How a nanobody meets an HD domain: reading mutations at one interface

What are we trying to bind? The target is an HD domain-containing protein from an Actinomycetota bacterium, perhaps one domain of it; the HD family is named for its conserved histidine and aspartate residues. The binder is a nanobody, a single antibody domain that reaches its target mainly through three loops, CDR1, CDR2 and CDR3. Nothing here has been tested at the bench: structures and effects on binding alike are a model's predictions. Residues are numbered sequentially along each chain.

The target sequence: MSKISHLAKRFVLSLVPAQVQEIERQWVHSVLTPSEFDLWNKMMAQDRRHSVLVGRRFVKYRPSSNSSEIAGALLHDVGKSAARLGTLARVIATLVGSRTNRFRQYHDHEAIGAAMLRSIGSDEITIVMVEGSCVGELKNALNRADDI

The starting nanobody, our first template: QVQLVESGGGLVQAGGSLRLSCAASGNLRGLNIMGWYRQTPGSQRELVATIILNSRNSAGNTNYVDSVKGRFTISGDNAKNTVYLQMSSLKPEDTAVYYCNLVKINIADLTEYSYWGQGTQVTVSS

Co-folded model of the target and the binder:
């Protein structure tokens, strides 16, 4: 009985501590749109690791979740990495920052992340999750997933 | 709890084409990697091609063994949970029993489950 495909076993055997496993990376690739995956892949390694942990916990707490909701969990912190992202992302971060007043300063990364996702055409539910404006069971699941 | 049904094998002349199908049913939550293996008598099954089901990013969701690159194309119909192997420019050395495989991964704990079809014969005459 062949218990494990060569593809999956090969990826698992390449594990390195504190890094996203290759099978987890393939999962992220399958969940995100091409443009969303480009953003995720440019995040710092520790931020990618955190996003995967949040995403896996989100699926655990919300088994009915769809790809757009899981994408919101995976990308919820994408705005924190704005300075390391490509030229377009840096321009968006500058425009969002120039419109942010001191009263909203503590929400800047959420607003930046949401603007980045709007610029690449992400689904509305993904944007709302990253923006921090979702409610109900979706918000509860995300908060539980992020409470690491 | 997953079942796989293969079809589409047969006899074909060298240089010809065949299309294999594999339909998956059952609980497909999580990450699902489907693919094709082939086996000749006295040998181990060898990987032919894989595809990640239900991917929103088609770039890089497939893999091929070198001997079939450019001749075989794996594709999926997510609505039907079905994968296809379009085999072109067939050679006598492609003669084998072709098996559909699905690896299901539970993302919460990364537990893996592997499922196999019963196989379909492909015979390429010279």
């Amino acid at each position: 009985m062949s218990k494990i495909s060569h593809l999956a076993k090969r990826f698992v055997l390449s594990l390195v501590p504190a890094q996203v496993q290759e099978i987890e990376r393939q999962w992220v690739h399958s969940v995100l749109t091409p443009s969303e995956f480009d953003l995720w892949n440019k995040m710092m390694a520790q931020d990618r690791r955190h996003s995967v942990l949040v995403g896996r916990r989100f699926v655990k707490y919300r088994p009915s979740s769809n790809s757009s909701e899981i994408a919101g969990a995976l990308l919820h912190d994408v705005g924190k990495s704005a300075a390391r992202l490509g030229t377009l992302a840096r321009v968006i971060a500058t425009l969002v920052g120039s419109r942010t007043n001191r009263f909203r300063q503590y929400h800047d990364h959420e607003a930046i992340g949401a603007a980045m996702l709007r610029s690449i055409g992400s689904d509305e539910i993904t944007i709302v999750m990253v923006e921090g404006s979702c409610v109900g069971e979706l918000k509860n699941a995300l908060n539980r997933a992020d409470d690491i | 709890q997953v079942q796989l049904v293969e079809s589409g094998g047969g006899l074909v002349q060298a240089g010809g084409s065949l299309r294999l199908s594999c339909a998956a049913s059952g609980n497909l939550r999580g990450l699902n990697i489907m693919g094709w293996y082939r086996q000749t008598p006295g040998s181990q099954r060898e990987l032919v091609a894989t595809i990640i089901l239900n991917s929103r990013n088609s770039a890089g969701n497939t893999n091929y063994v070198d001997s079939v690159k450019g001749r075989f194309t794996i594709s999926g119909d997510n609505a039907k949970n079905t994968v296809y192997l379009q085999m072109s420019s067939l050679k006598p050395e492609d003669t084998a029993v072709y098996y559909c495989n699905l690896v299901k991964i539970n993302i919460a704990d990364l537990t893996e489950y592997s499922y196999w079809g019963q196989g379909t014969q492909v015979t390429v005459s010279s």

Where do they meet? The modelled site is mostly helical, and it is mixed. I23 and W27 offer a greasy patch, H29 and S30 sit at its polar edge, and E36 and D123 bring negative charge. Binder L31 (CDR1) and I105, I107 and L110 (CDR3) cover the greasy side, while binder R56 (CDR2) reaches the acids. Both chains have an R56, so watch whose is meant.

Start in CDR1, where binder L31 lies against target I23 and W27. What does L31->I do, keeping the size and greasiness but moving the branch? The mutant is predicted to be strongly damaged as a binder, and the template stays. I31 still meets W27 but no longer I23, so the likely reason is a poorer fit of the branched side chain.

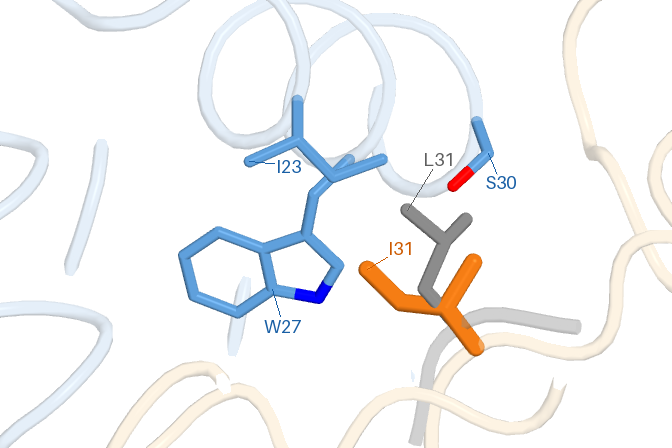
L31->I in close-up, with the old side chain gray, the new one orange and target residues I23, W27 and S30 blue. Dashes in these pictures mark polar contacts in a single prediction; the description keeps to bonds found in a majority of the models.

Now CDR3. Binder I105 rests on target I23. What if it becomes smaller and more polar, I105->T? This mutation is predicted to be advantageous, and T105 joins the template. It still touches I23, while binder L31 now also reaches Q26, and binder R56 adds contacts with V31 and the backbone of S67. Perhaps a smaller residue lets its neighbours settle, though that is only an inference.

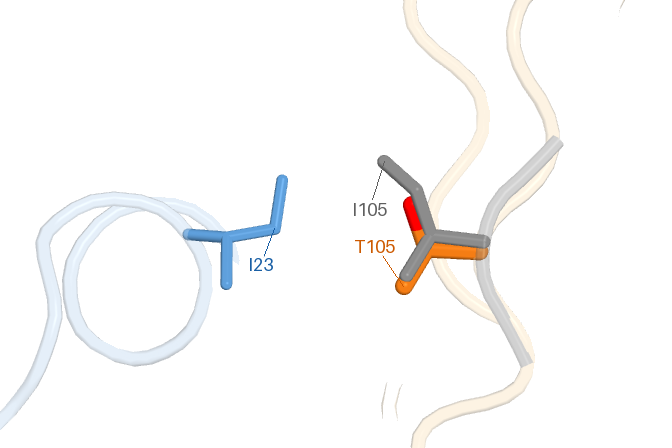
I105->T in close-up beside target I23.

What about four mutations at once, L31->P/I52->L/S55->G/L110->Y? In the template, L31 touches I23, Q26 and W27; I52 grazes Q26, H29 and S30; S55 sits on S30; and L110 covers I23, E24 and target R56. The mutant is expected to be a far weaker binder, so the template holds. The model offers no trustworthy placement for it, so there are no new contacts to read, and no single mutation can be blamed.

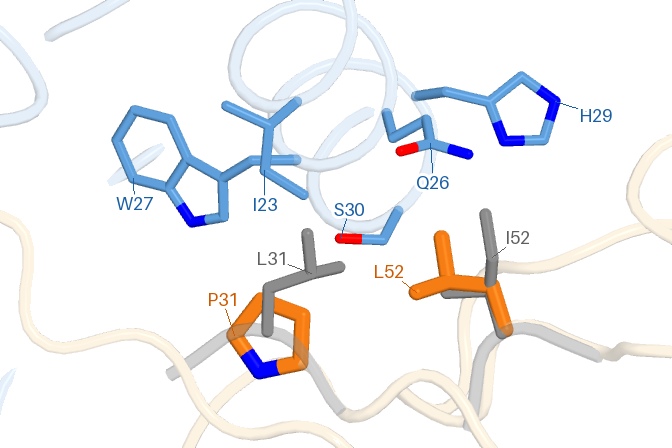
L31->P and I52->L, with the variant laid onto the earlier design's pose, near target I23, Q26, W27, H29 and S30.

Take L110 alone, then. How does L110->Q fare, swapping a greasy side chain for a polar one of similar length? It is predicted to be severely damaging and is not kept. Q110 gains a hydrogen bond to E24 and still touches target R56, but it leaves I23, as does binder T105. The new hydrogen bond probably doesn't repay the lost greasy contact.

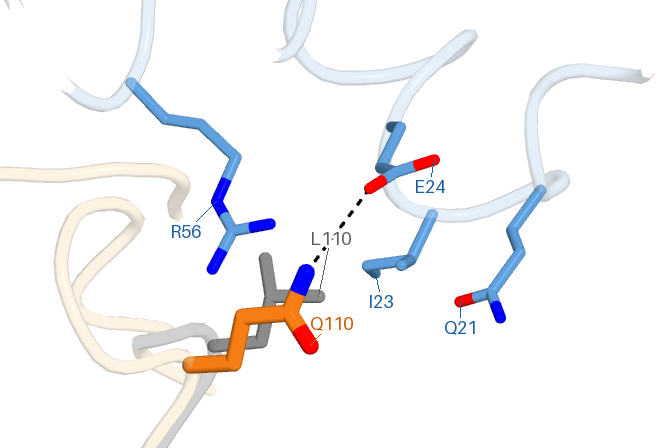
L110->Q in close-up, with target Q21, I23, E24 and R56.

Does a residue that touches nothing matter? L53 in CDR2 has no steady target contact, and L53->M trades one flexible greasy side chain for another. The mutation is predicted to be tolerated, with no real change, and the template stays as it was. M53 makes no steady contact either, though nearby I52 now rests on Q26. Similar chemistry away from the target plausibly costs little.

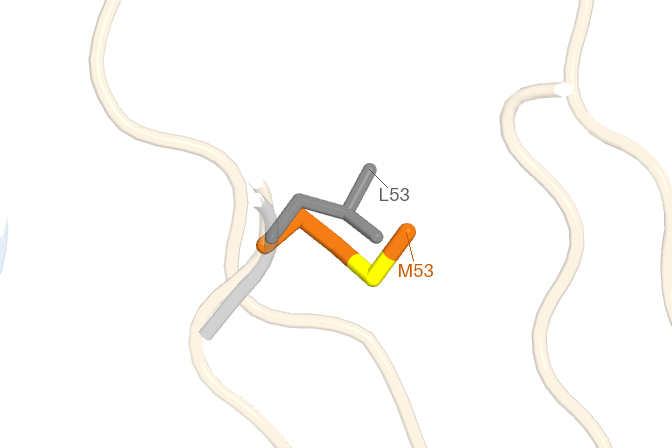
L53->M in close-up, with no target residue near enough to draw.

Next comes a broader change: I33->D/N54->K/N57->S/I107->A. In the template, I33 brushes I23 and Q26, and N54 brushes S30. N57 hydrogen-bonds to H29 and lies against H29 and P34, while I107 covers W27 and target R56 and bonds to target R56 through its own backbone. What happens? The mutant is expected to bind far more weakly, and it is dropped. Its modelled pose is too uncertain to interpret. Losing bulk at 107 or adding charge at 33 could each hurt, but the bundle can't separate them.

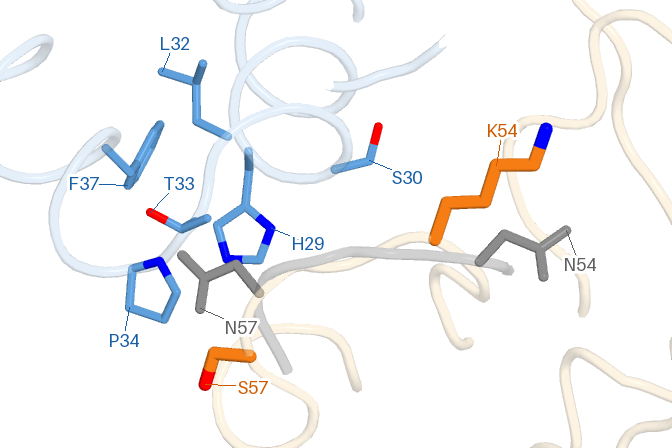
N57->S and N54->K, with the variant laid onto the earlier design's pose, near target H29, S30, L32, T33, P34 and F37.

And N54->G/S58->P/T105->I/E112->K? N54 only grazes S30, S58 touches nothing steadily, T105 sits on I23, and E112 grazes I23. This set is predicted to be tolerated, about level with the template, which is retained. G54 still grazes S30 and I105 still meets I23, while K112 loses its light touch. Binder R56 drops its bond to the S67 backbone, and I52 gains Q26. Gains and losses may cancel here; the contacts can't settle it.

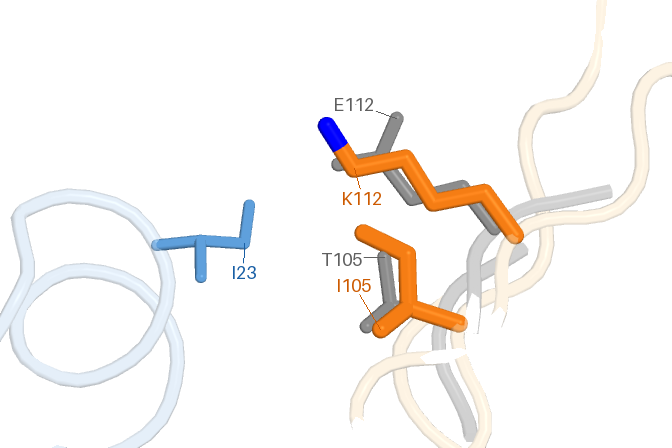
T105->I and E112->K in close-up beside target I23.

Small S55 in CDR2 sits against S30. What does a large aromatic do there, in S55->Y? It is predicted to be highly damaging, and the template is unchanged. Y55 only grazes S30 and S67, L31 loses Q26, and the A59 backbone loses its hydrogen bond to H29. The likely reason is size: tyrosine appears too bulky for this spot.

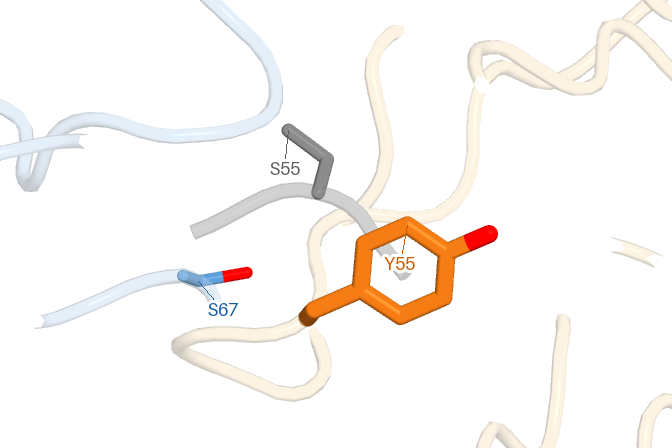
S55->Y in close-up by target S67, with the old binder laid onto the new pose.

Consider L31->F/I52->P/S55->D/T105->I. The template's L31 covers I23, Q26 and W27, I52 grazes Q26, H29 and S30, S55 meets S30, and T105 meets I23. Better or worse together? The mutant is expected to be a weaker binder, and it is set aside. The whole pose shifts: F31 loses steady contact while I105 takes over I23, Q26 and W27. P52 now meets S30, and D55 hydrogen-bonds to S67, but binder R56 gives up its backbone pairing with S30. The two greasy residues may be competing for one patch, though four changes came together.

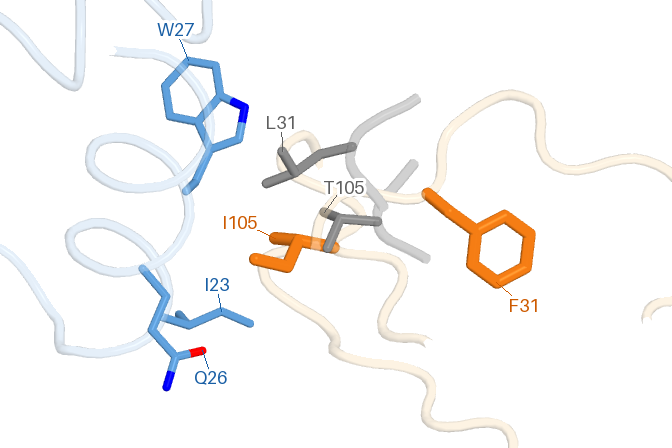
L31->F and T105->I near target I23, Q26 and W27, with the old binder laid onto the new pose.

What of T105->I/D109->T/T111->V/S114->N, all in CDR3? T105 touches I23, D109 grazes target R56, and the other two have no steady contact. The combination is predicted to be damaging, and the template stands. The mutated positions keep much the same contacts; the losses are elsewhere, at binder R56 with the S67 backbone and at A108 with K60. Giving up D109's negative charge near target R56 may contribute, but nothing isolates it.

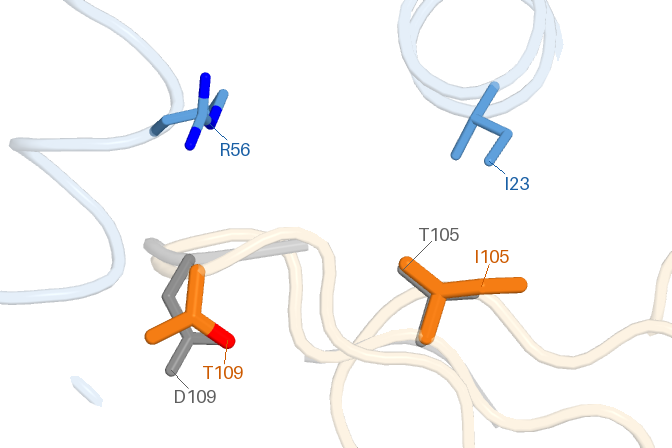
T105->I and D109->T in close-up, with target I23 and R56.

Back to S55, which rests on S30. Is S55->N, a modest enlargement that stays polar, easier to accept than tyrosine? It too is predicted to be damaging, though less severely, and S55 remains. N55 still touches S30, so the listed contacts do not explain the drop; extra size is a possible cause.

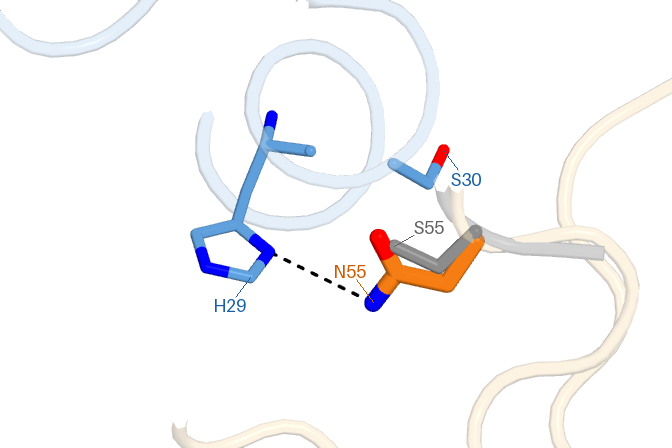
S55->N in close-up, with target H29 and S30.

Now L31->F/L53->M/N54->G/V103->K. L31 covers I23, Q26 and W27, N54 grazes S30, and L53 and V103 touch nothing steadily. Where does this land? It is expected to be a stronger binder, and all four mutations enter the template. F31 keeps all three of its partners, K103 grazes I23, and I52 gains Q26, although binder R56 loses V31 and the S67 backbone. An aromatic ring suits a patch containing a tryptophan, but the credit belongs to the set.

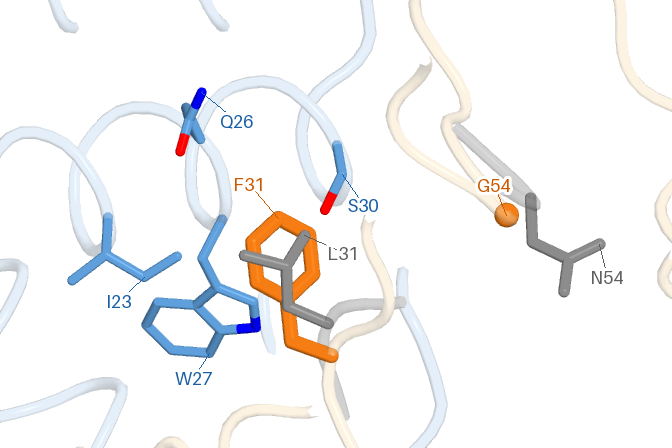
L31->F and N54->G in close-up, with target I23, Q26, W27 and S30.

A59 bonds to H29 through its backbone. Does its side chain matter, then? A59->L asks directly. The mutation is predicted to be tolerated, leaving binding about the same, and the template keeps A59. L59 retains the backbone bond, which fits the idea that this position contributes through its main chain.

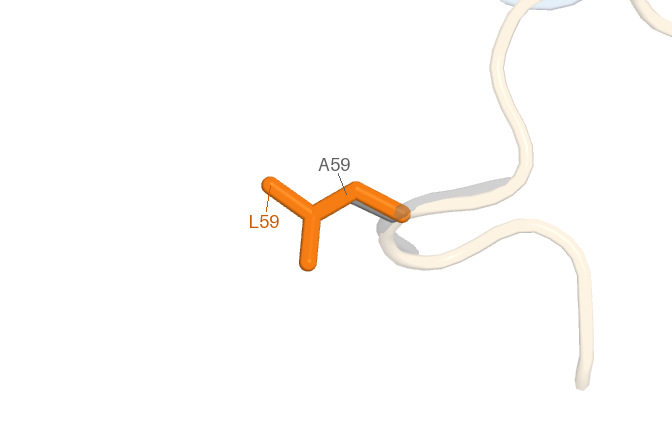
A59->L in close-up, with no target residue near enough to draw.

What if a charge goes into the greasy part of CDR3? I107 covers W27 and target R56 and also bonds to target R56 through its backbone; I107->D replaces it with an acid. The mutant is expected to be a far weaker binder, and it is rejected. D107 only grazes W27, R56 and V59, and the backbone bond is gone. A charged side chain is probably a poor partner for W27, even with target R56 nearby.

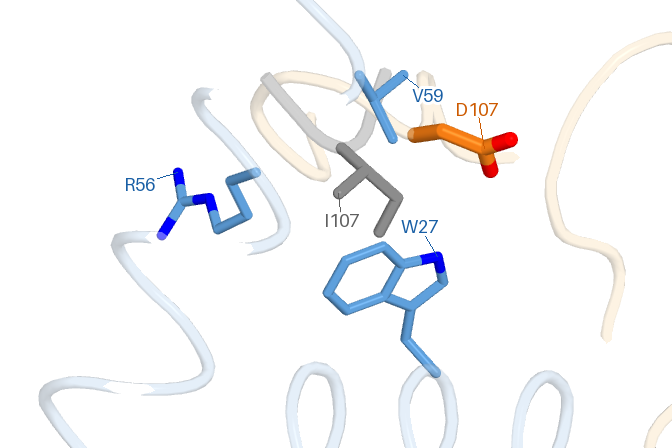
I107->D in close-up, with target W27, R56 and V59.

Can we run some changes backward? F31->L/M53->L/K103->V/T105->I restores four earlier residues but leaves G54. F31 covers I23, Q26 and W27, K103 grazes I23, T105 meets I23, and M53 touches nothing steadily. The reversal is predicted to be strongly damaging, so the template stays. L31 loses Q26, V103 loses its light touch, and I52 loses Q26, while I105 still meets I23. Less aromatic surface may matter, but the four changes remain entangled.

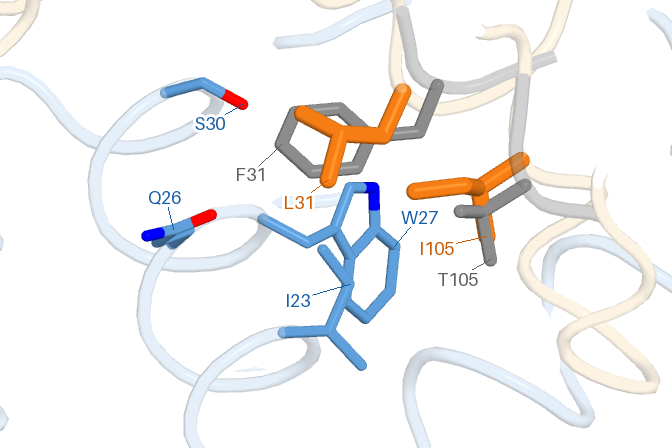
F31->L and T105->I in close-up, with target I23, Q26, W27 and S30.

Binder R56 is the busiest residue: it forms salt bridges with E36 and D123, hydrogen-bonds to S68 and the V31 backbone, touches S67, and pairs backbone to backbone with S30. What does the short, uncharged R56->T leave? It is predicted to be severely damaging, and R56 is kept. T56 still bonds to the backbones of S30 and V31 and touches S67, but the salt bridges vanish, and N57 and A59 lose H29. Threonine likely has too little reach to make up for the loss.

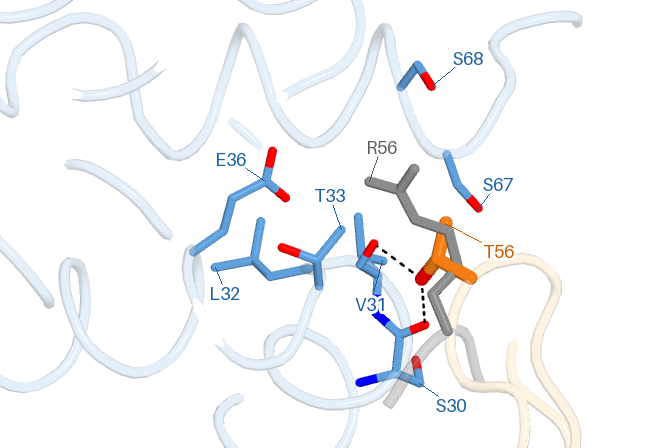
R56->T in close-up, with target S30, V31, L32, T33, E36, S67 and S68.

How about S55->T/T105->I/L110->F/E112->Q? S55 meets S30, T105 meets I23, L110 covers E24 and target R56, and E112 grazes I23. The mutant is expected to be a much weaker binder, and the template holds. Yet T55 adds a bond to the S30 backbone and F110 gains I23; Q112 loses its graze, and I107 swaps target R56 for V59. More contacts did not mean a better prediction, and the cause stays open.

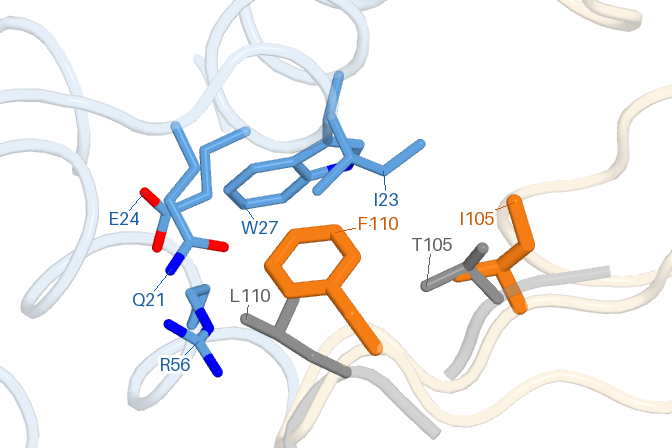
L110->F and T105->I in close-up, with target Q21, I23, E24, W27 and R56.

One last question for binder R56, with its salt bridges to E36 and D123: what does R56->I do, giving up the charge for a greasy side chain? Surprisingly, perhaps, it is predicted to be tolerated, about equal to the template, which keeps R56. I56 retains the backbone pairing with S30 and rests on V31, L32 and T33. Greasy contact may stand in for the lost charge, something the smaller threonine did not manage.

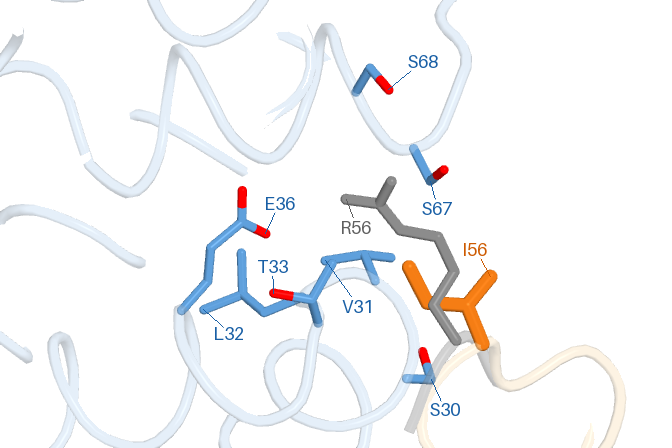
R56->I in close-up, with target S30, V31, L32, T33, E36, S67 and S68.

So the template after I105->T and then L31->F/L53->M/N54->G/V103->K is the overall best, and it is predicted to bind far more strongly than the start.

The final nanobody: QVQLVESGGGLVQAGGSLRLSCAASGNLRGFNIMGWYRQTPGSQRELVATIIMGSRNSAGNTNYVDSVKGRFTISGDNAKNTVYLQMSSLKPEDTAVYYCNLKKTNIADLTEYSYWGQGTQVTVSS

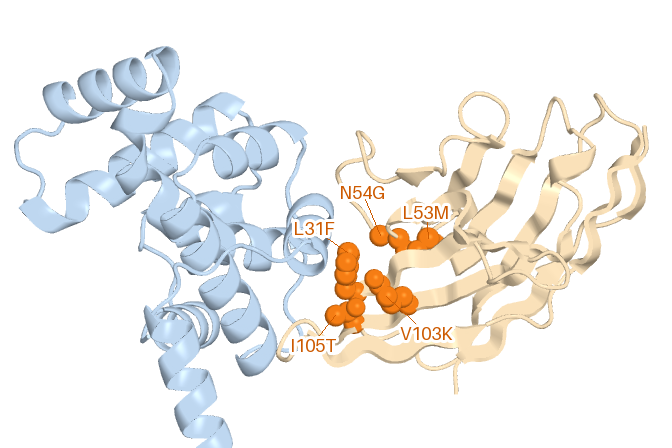
The whole final complex, target pale blue and binder pale orange, with side chains that differ from the start as orange spheres.

What, then, does this target want from a binder? The predictions favor a greasy cluster over I23 and W27. At 31 they favor phenylalanine in the company it arrived with, while isoleucine looks poor. At 107 they favor keeping isoleucine and avoiding acid. At 110 they favor leucine: glutamine alone fares badly, and the sets carrying tyrosine or phenylalanine do too. At 105 threonine beats isoleucine in the one clean comparison, and no set that restores isoleucine improves on its template.

Beside S30, position 55 favors small serine. Tyrosine and asparagine each hurt alone, and sets with glycine, aspartate or threonine also fall, though those blends prove less. At 56, arginine can answer the acids and isoleucine can lean on V31, L32 and T33, but threonine looks inadequate. N57 is worth keeping for H29, though its only test was in a bundle. Positions 53 and 59 appear forgiving of the greasy swaps tried. Above all, judge a mutation by what the whole interface keeps, not by one new bond.